Mutating a nanobody against a DUF7448 domain-containing protein

Target, a DUF7448 domain-containing protein: MDDIRIEVLKGKIITEILGKVGGSMMIFKTENYKIYRLYHYQDRCEHVYILDIVGNLDDLLDSPILLVEEVISKDKPEDPTIPEPEFPDDSQTWTFYKFSTIKGSVTVRWFGSSNGYYGEQVDFCELFSC

Starting nanobody, numbered sequentially rather than by an antibody scheme: QVQLVESGGSLVQPGGSLRLSCAASGRTFSNYYYGWFRQAPGKEREFVAAINWSDGSTNYADSAKGRFTLSRDNTKNTVYLQMNSLKPDDTAVYYCAAAGLDDFTDHRDLYDYWGQGTQVTVSS

A model of the two together, with the target as the first chain:
């Protein structure tokens, strides 16, 4: 029943990350063999995907995660480095995750869009509980 | 809960053909990938092929491309692996697996449900 929050990654040592720009999920594998997933539970006509990744994902590996931040906005953030989304629509959600280790920081920027009737959120779970 | 039962494994000569079946029972998942993996003696379980149940799209390991074909039968909840031009290196226990993921289908640790396996032996 309990929701798992992405902040559970804080203090964890990640050994492998799977995910790419344009993809629909990101997988985090920890040194204690737990697997976590960022994804969107699809309803119908919405589009939710990884818009870009700022930084080097390898900087998150094999060192404890020191920082996990989530910022959600219904309005496009004022940042000229954000690429134009592929599927703009009447309703939009930007969901940005920032992760840091002593080796560097990575921001994974998700974009979601719909006609306003569907969820545009990014979901997080531990496999295989989702 | 999904249960998977493989069948069709046998002894065949090199160059021969064989069709494996994976019957799925229990909860039906139209948004799932069904994969075939194999494990030869002394080796780790490796990806062979996967099929998206809903749209029939497939992904094949390099060792399988051009020789193996996945298909599905919605009325029987069954996935088929047609194996042609079999080689001794194809000798392995073949496992069917299922996952509710829509990417990274060649990563065995992402599959939740597994069958018990069916032995394929390619020998003269």
């Amino acid at each position: 029943m309990d929701d798992i929050r992405i902040e559970v990654l804080k203090g964890k040592i990640i050994t492998e990350i799977l995910g790419k720009v344009g993809g629909s999920m990101m997988i985090f594998k920890t040194e204690n063999y737990k697997i976590y997933r960022l994804y969107h539970y699809q309803d119908r006509c919405e589009h939710v995907y990884i818009l870009d990744i700022v930084g080097n994902l390898d900087d998150l590996l094999d060192s404890p995660i020191l920082l996990v931040e989530e910022v959600i906005s219904k309005d496009k953030p004022e940042d000229p480095t954000i690429p134009e989304p592929e599927f703009p629509d009447d309703s939009q959600t930007w969901t940005f995750y920032k992760f840091s280790t002593i080796k560097g920081s990575v921001t994974v920027r998700w974009f979601g869009s719909s006609n306003g009737y569907y969820g545009e959120q990014v979901d997080f779970c531990e496999l295989f509980s989702c | 809960q999904v249960q998977l039962v493989e069948s069709g494994g046998s002894l065949v000569q090199p160059g021969g053909s064989l069709r494996l079946s994976c019957a799925a029972s229990g909860r039906t998942f139209s948004n799932y990938y069904y994969g075939w993996f194999r494990q030869a003696p002394g080796k780790e379980r490796e990806f062979v092929a996967a099929i998206n149940w809903s749209d029939g799209s497939t992904n094949y390991a390099d060792s399988a491309k051009g020789r193996f074909t996945l298909s599905r039968d919605n009325t029987k909840n069954t996935v088929y692996l047609q194996m042609n031009s079999l080689k001794p290196d194809d000798t392995a226990v073949y496992y069917c697996a299922a996952a509710g993921l829509d990417d990274f289908t060649d990563h065995r640790d992402l599959y939740d449900y597994w069958g018990q396996g069916t032995q394929v032996t390619v020998s003269s």

Every structure and binding outcome here is predicted, not measured.

1. The first variant is L101→G + F104→D, both in the nanobody's CDR3 loop. In the starting design, our initial reference, L101 grazes target M25, while F104 rests against target L18, G19 and M25. The variant is a far poorer predicted binder, and the reference stands. No reliable binding pose emerges. A carboxylate is probably a bad substitute for an aromatic ring on this nonpolar patch, although the glycine may also loosen the loop.

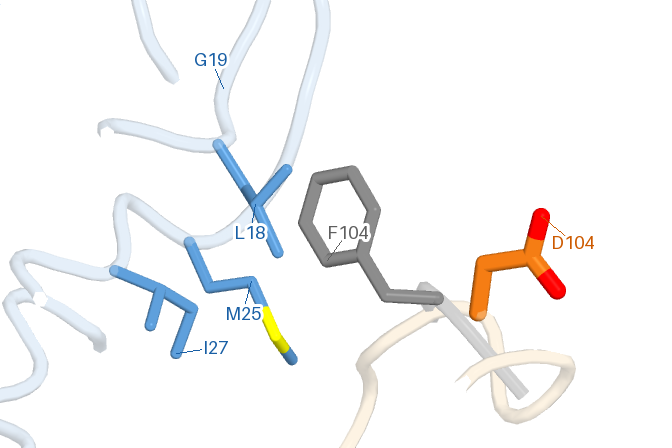
F104→D overlaid on the reference pose near target L18, G19, M25 and I27, with the old side chain gray, the new one orange and target residues blue. These views use one predicted model apiece and draw its polar contacts as dashes; the discussion ignores those that don't recur across predictions.

2. Next comes G100→E + D102→G + D103→E. Binder D102 hydrogen-bonds to target S24 and lies against M25, whereas G100 only brushes target R37, and D103 target K20 and M25. This is a better predicted binder and becomes the reference. E103 now hydrogen-bonds to the target's S24 side chain and to the backbone of S24 and M25, and packs against both residues. G102 hardly meets the target, and E100 makes no stable contact. The longer glutamate at 103 plausibly reaches this target loop more easily, but the three mutations share the credit.

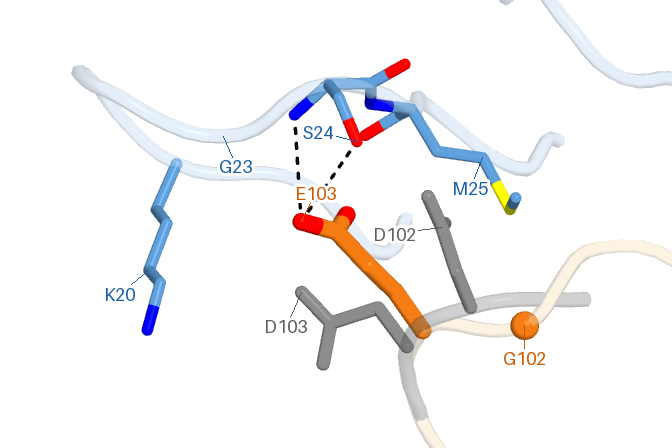
D103→E and D102→G beside target K20, G23, S24 and M25.

3. E103→T changes only the glutamate that hydrogen-bonds to target S24 and M25. The result is a much poorer predicted binder, so E103 stays. The variant cannot be placed on the target with confidence. Threonine is short, branched and uncharged, and probably cannot reach the backbone and hydroxyl groups that the carboxylate engages.

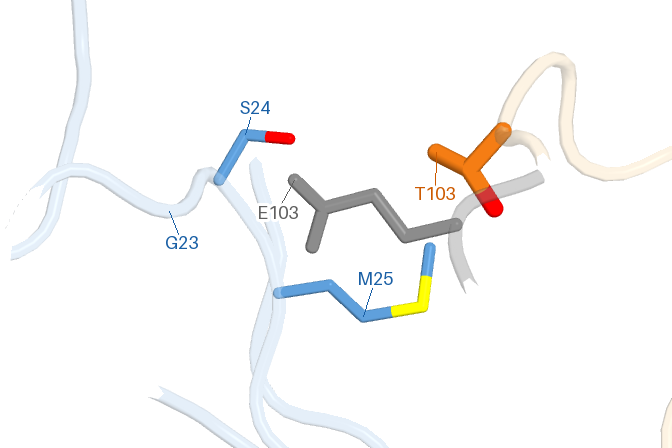
E103→T overlaid on the reference pose, with target G23, S24 and M25.

4. D109→E lengthens an aspartate that forms a salt bridge with target K29 and sits against target I35. The variant is a poorer predicted binder and is set aside. E109 still meets I35, but the salt bridge is gone and its carboxylate lies near target E16. One extra methylene seems to exchange an attraction for a repulsion: conserving a charge does not conserve its placement.

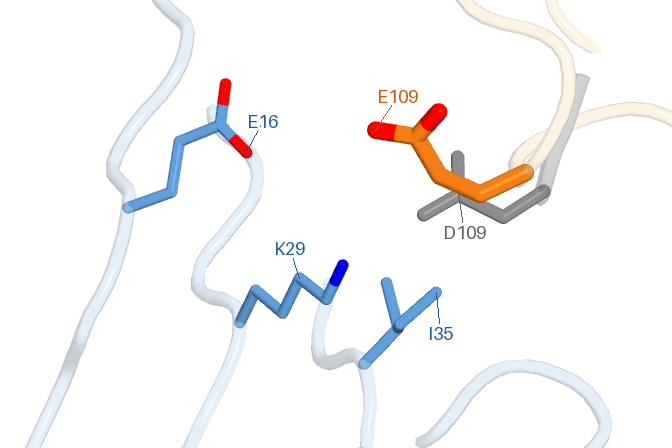
D109→E among target E16, K29 and I35.

5. L110→D replaces a leucine nestled against target I27 and I35. This makes a far poorer predicted binder, and the leucine is retained. There is no trustworthy pose to inspect. The likely cost is twofold, since hydrophobic packing is lost and isoleucine side chains cannot compensate a carboxylate for giving up its water.

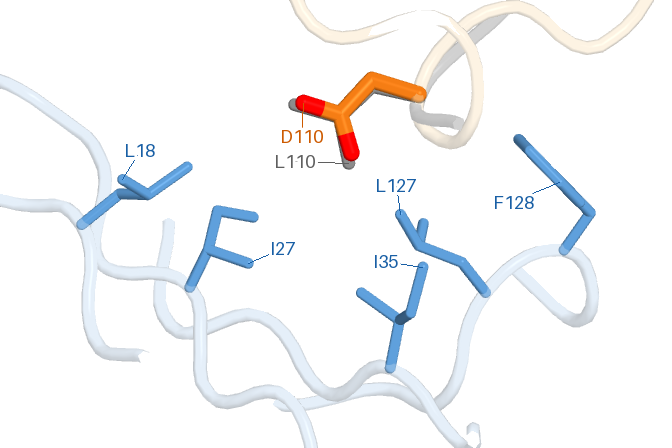
L110→D overlaid on the reference pose, with target I27, I35, L127 and F128.

6. In D109→E + Y111→Q + D112→Y, the old D109 pairs with target K29 and contacts I35, Y111 skims target F128, and D112 rests on that same ring. The combination is a much poorer predicted binder and is dropped. Its binding geometry is unresolved. D109→E is already unfavorable alone, and the larger loss here suggests further harm from position 111, position 112 or both.

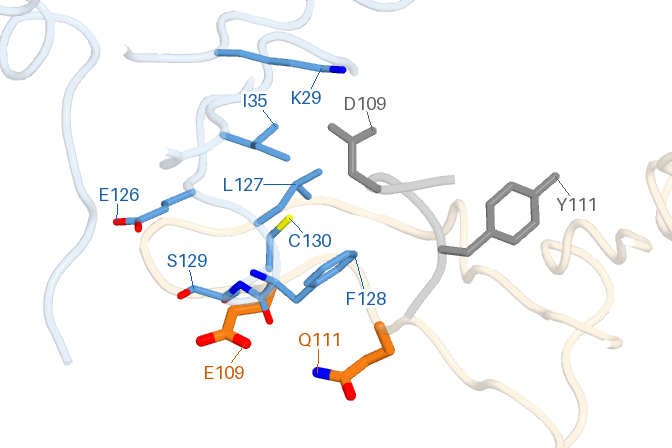
D109→E and Y111→Q overlaid on the reference pose, near target K29, I35 and F128.

7. D112→E extends the acidic side chain lying against target F128. The variant is a better predicted binder and takes over as the reference. E112 keeps the F128 contact. Elsewhere, the backbone of binder E100 gains a hydrogen bond to target R37, and binder E103 no longer packs against target S24. A small adjustment of the loop may be responsible, as the contact at 112 does not itself explain the gain. Note that the same substitution has the opposite effect at 109.

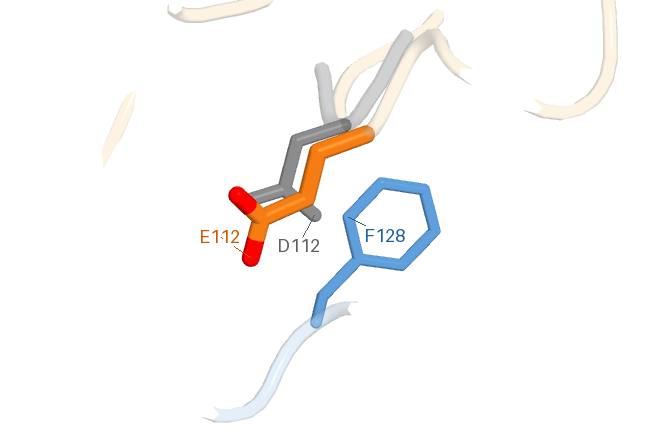
D112→E next to target F128.

8. L110→Y + Y111→R alters the leucine on target I27 and I35 and the tyrosine at the edge of target F128. A far poorer predicted binder results, and neither mutation is kept. The nanobody adopts another pose, with Y110 against target M25, R37 and L127 and R111 lacking a steady partner. Tyrosine may be too large for the leucine's place, though the new charge at 111 could also drive the shift.

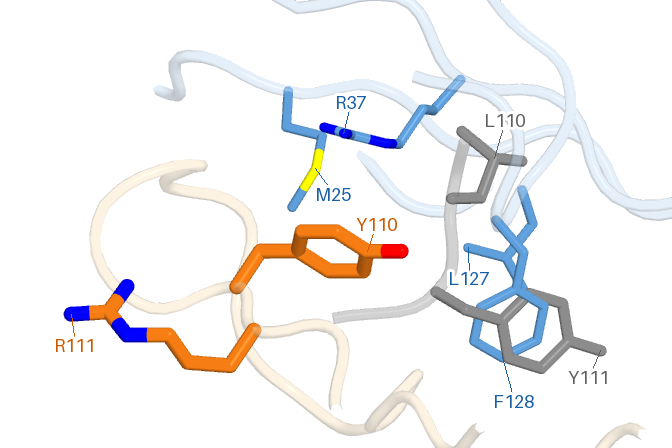
L110→Y and Y111→R, with the reference binder overlaid on the new pose, near target M25, R37, L127 and F128.

9. L110→S + Y111→S + E112→Q puts neutral polar residues along the stretch where L110 meets target I27 and I35, Y111 brushes target F128 and E112 leans on it. This variant is a much poorer predicted binder, leaving the reference unchanged. The prediction settles on no dependable pose. Loss of the leucine's nonpolar surface would fit variant 5, but the other mutations may contribute.

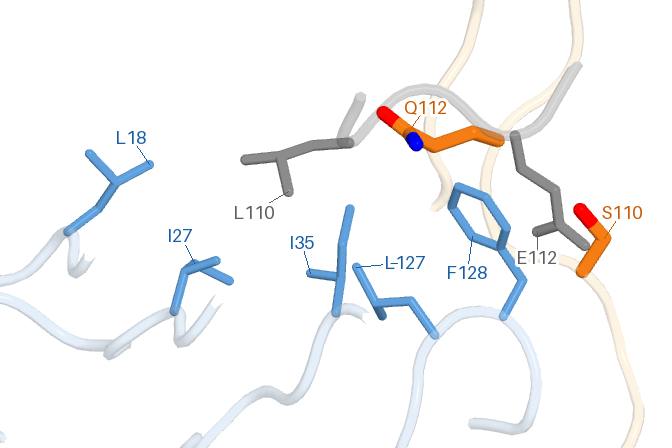
E112→Q and L110→S overlaid on the reference pose, with target I27, I35 and F128.

10. Consider L101→R + G102→A + L110→N. Binder L101 and G102 make only glancing contact with target M25, while L110 sits on target I27 and I35. Together the mutations give a far poorer predicted binder and are discarded. The pose is too uncertain to assign contacts. Asparagine is close to leucine in size but polar, so it probably suits the isoleucines badly. Effects at 101 and 102 cannot be separated from this.

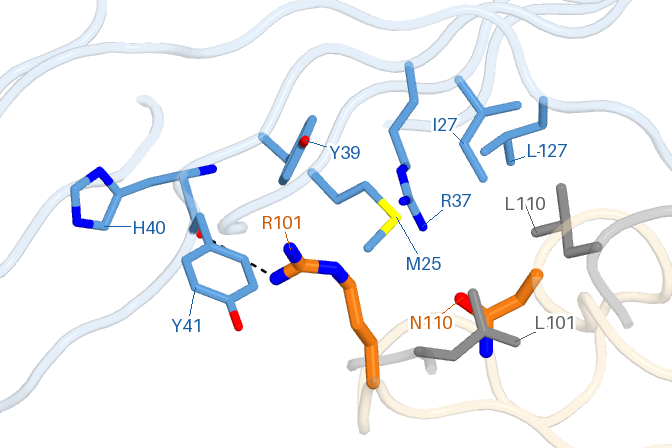
L101→R and L110→N, with target M25, I27, R37 and L127.

11. F104→W + H107→Y + Y111→F exchanges rings for other rings. F104 covers target L18, G19, M25 and I27, H107 lies on target L18, and Y111 just reaches target F128. The variant is a far poorer predicted binder and is not carried forward. It docks differently: W104 merely grazes target S24, Y107 lies against S24 and M25, and F111 against F128. Neither 104 nor 107 remains on L18, which suggests that the larger rings do not fit together there.

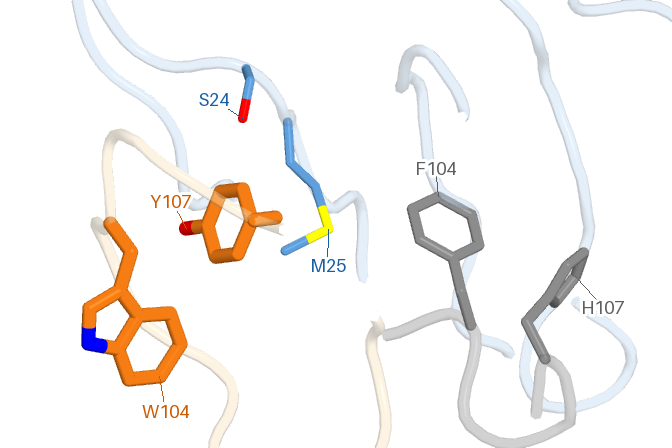
F104→W and H107→Y, with the reference binder overlaid on the new pose, beside target S24 and M25.

12. The next variant is L101→K + E103→P + F104→I + Y111→F. E103 hydrogen-bonds to target S24 and contacts G23 and M25, and F104 occupies the patch around target L18. L101 and Y111 lightly touch target M25 and F128, respectively. This is a much poorer predicted binder than the reference, which is retained. No credible pose is found. Proline cannot supply the glutamate's hydrogen bonds, and isoleucine lacks the flat face of a ring, so two neighboring anchors may be weakened at once.

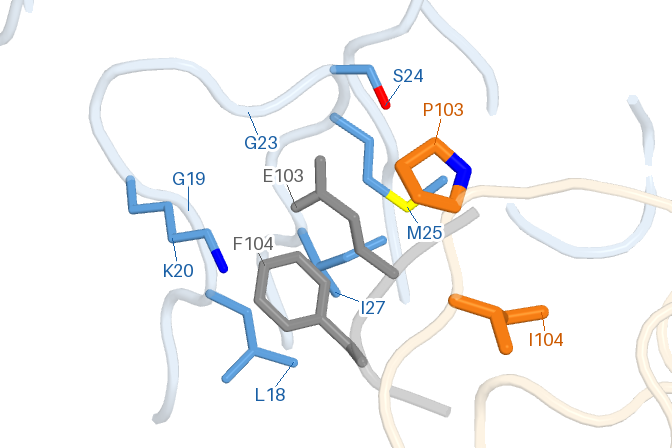
E103→P and F104→I overlaid on the reference pose, with target L18, G23, S24 and M25.

13. L101→F + G102→L + F104→L + D109→G changes two residues that skim target M25, the ring on the target's L18 patch, and the aspartate paired with target K29. The outcome is a far poorer predicted binder, and the reference holds. The nanobody's placement is uncertain. Glycine cannot form the salt bridge and leucine may cover the patch less well, while extra bulk at 101 and 102 could distort the loop.

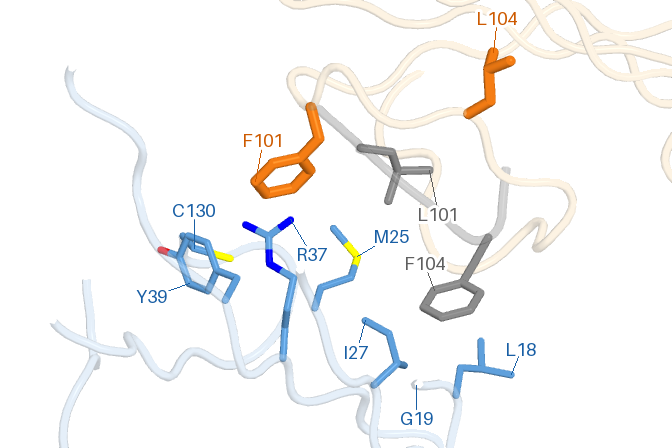
L101→F and F104→L overlaid on the reference pose, near target L18, M25, I27 and R37.

14. In A99→G + L101→P, the old alanine has no lasting target contact and the leucine only brushes target M25. The pair yields a better predicted binder, which becomes the reference. G99 and P101 touch the target as little as their predecessors. Binder E103 shifts its packing from target M25 to S24, and L110 loses contact with target I35. These contacts do not account for the gain. Proline restricts the backbone and glycine frees it, so together they may favor the bound shape of CDR3.

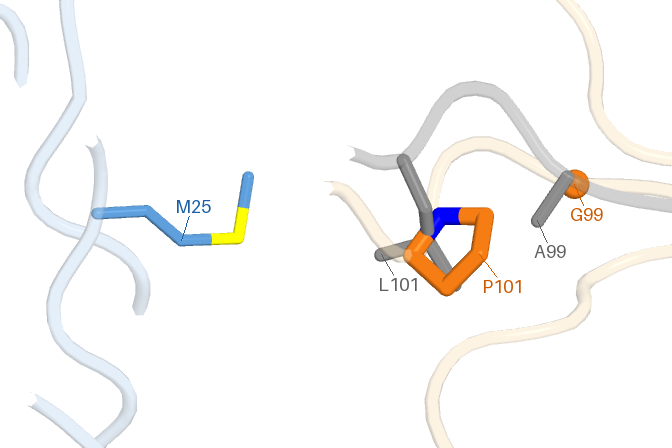
L101→P and A99→G near target M25.

15. Now take E100→Q + G102→P + F104→L + L110→S. E100 lightly contacts target M25 and R37, and G102 grazes M25. F104 lies on target L18, M25 and I27, and L110 on I27. The variant is a much poorer predicted binder and is rejected. It has no reliable pose. Both hydrophobic residues around I27 become smaller, which is a likely cause, although proline at 102 might also forbid a backbone shape that glycine allows.

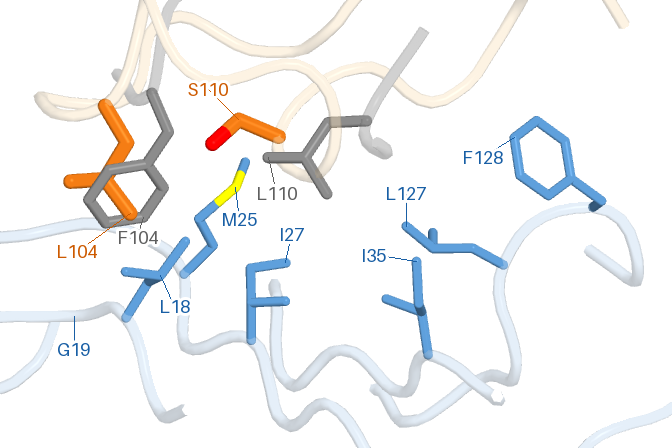
F104→L and L110→S, with target L18, M25, I27 and I35.

16. F29→S + N31→R + F104→Y + R108→K spans CDR1 (29 and 31) and CDR3. Of the old residues, only F104 contacts the target consistently, at L18, M25 and I27. This variant is a better predicted binder and is adopted as the reference. R31 lies along target Y41 and hydrogen-bonds to it and to the backbone of target Q42. Y104 stays on L18 and M25, no longer packs against I27, and adds a hydrogen bond to the backbone of target G19. S29 and K108 have no steady target partners. Arginine's reach and tyrosine's hydroxyl both plausibly help, but neither is tested alone.

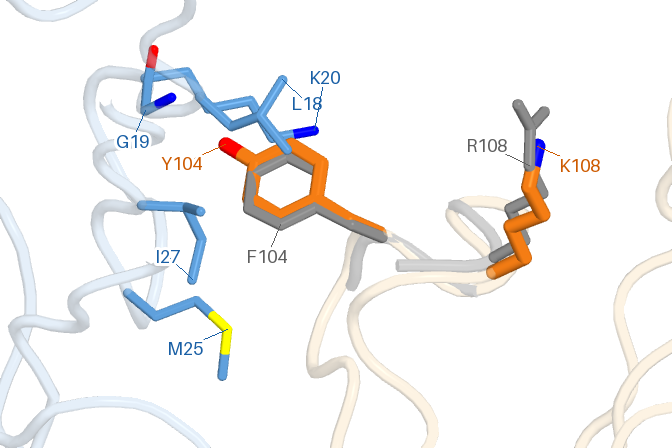
F104→Y and R108→K, with target L18, G19, M25 and I27.

17. L110→V shortens the side chain that rests on target I27. The variant is a far poorer predicted binder, so leucine remains. V110 scarcely reaches target I27 and F128. Binder K108 now lies near target K29, and binder D109, though against K29, is near target E16, bringing like charges together. Binder R31 loses its packing on target Y41 and its bond to Q42, and E100 its bond to target R37. Hydrophobicity alone appears insufficient: leucine's length and shape may seat the rest of the interface.

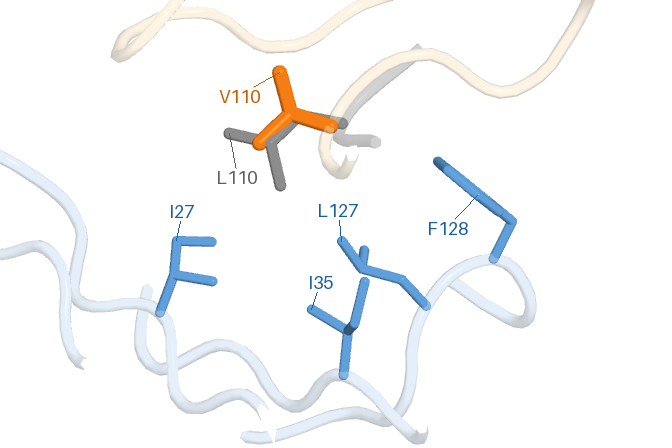
L110→V among target I27, I35, L127 and F128.

The best design overall is variant 16, a far better predicted binder than the start. It carries F29→S + N31→R + A99→G + G100→E + L101→P + D102→G + D103→E + F104→Y + R108→K + D112→E, and its interface is predicted with confidence.

Final sequence: QVQLVESGGSLVQPGGSLRLSCAASGRTSSRYYYGWFRQAPGKEREFVAAINWSDGSTNYADSAKGRFTLSRDNTKNTVYLQMNSLKPDDTAVYYCAAGEPGEYTDHKDLYEYWGQGTQVTVSS

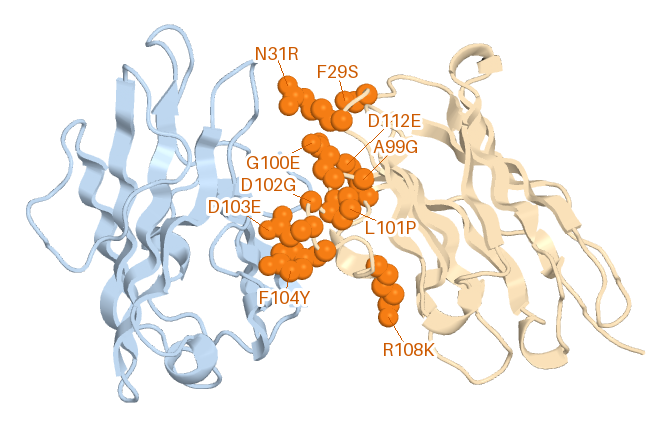
The whole final complex, with the target pale blue, the binder pale orange and side chains that differ from the start as orange spheres.

Against this target, the predictions favor a CDR3 that covers the nonpolar surface formed by target L18, M25 and I27. That means leucine at binder position 110 and tyrosine or phenylalanine at 104, with H107 alongside on L18. Around this core they favor polar groups of the appropriate reach: glutamate at 103 for the target's S24 loop, aspartate at 109 for target K29, and glutamate at 112 against target F128. Arginine at 31 extends the interface to target Y41 and Q42, and the backbone at 100 engages target R37. Glycine at 99 with proline at 101 is also favored, perhaps for loop shape.

The predictions disfavor aspartate or valine at 110, threonine at 103, and glutamate at 109, which approaches target E16. Serine, asparagine or tyrosine at 110, and acidic, aliphatic or tryptophan side chains at 104, also look best avoided, though these are seen only alongside other mutations.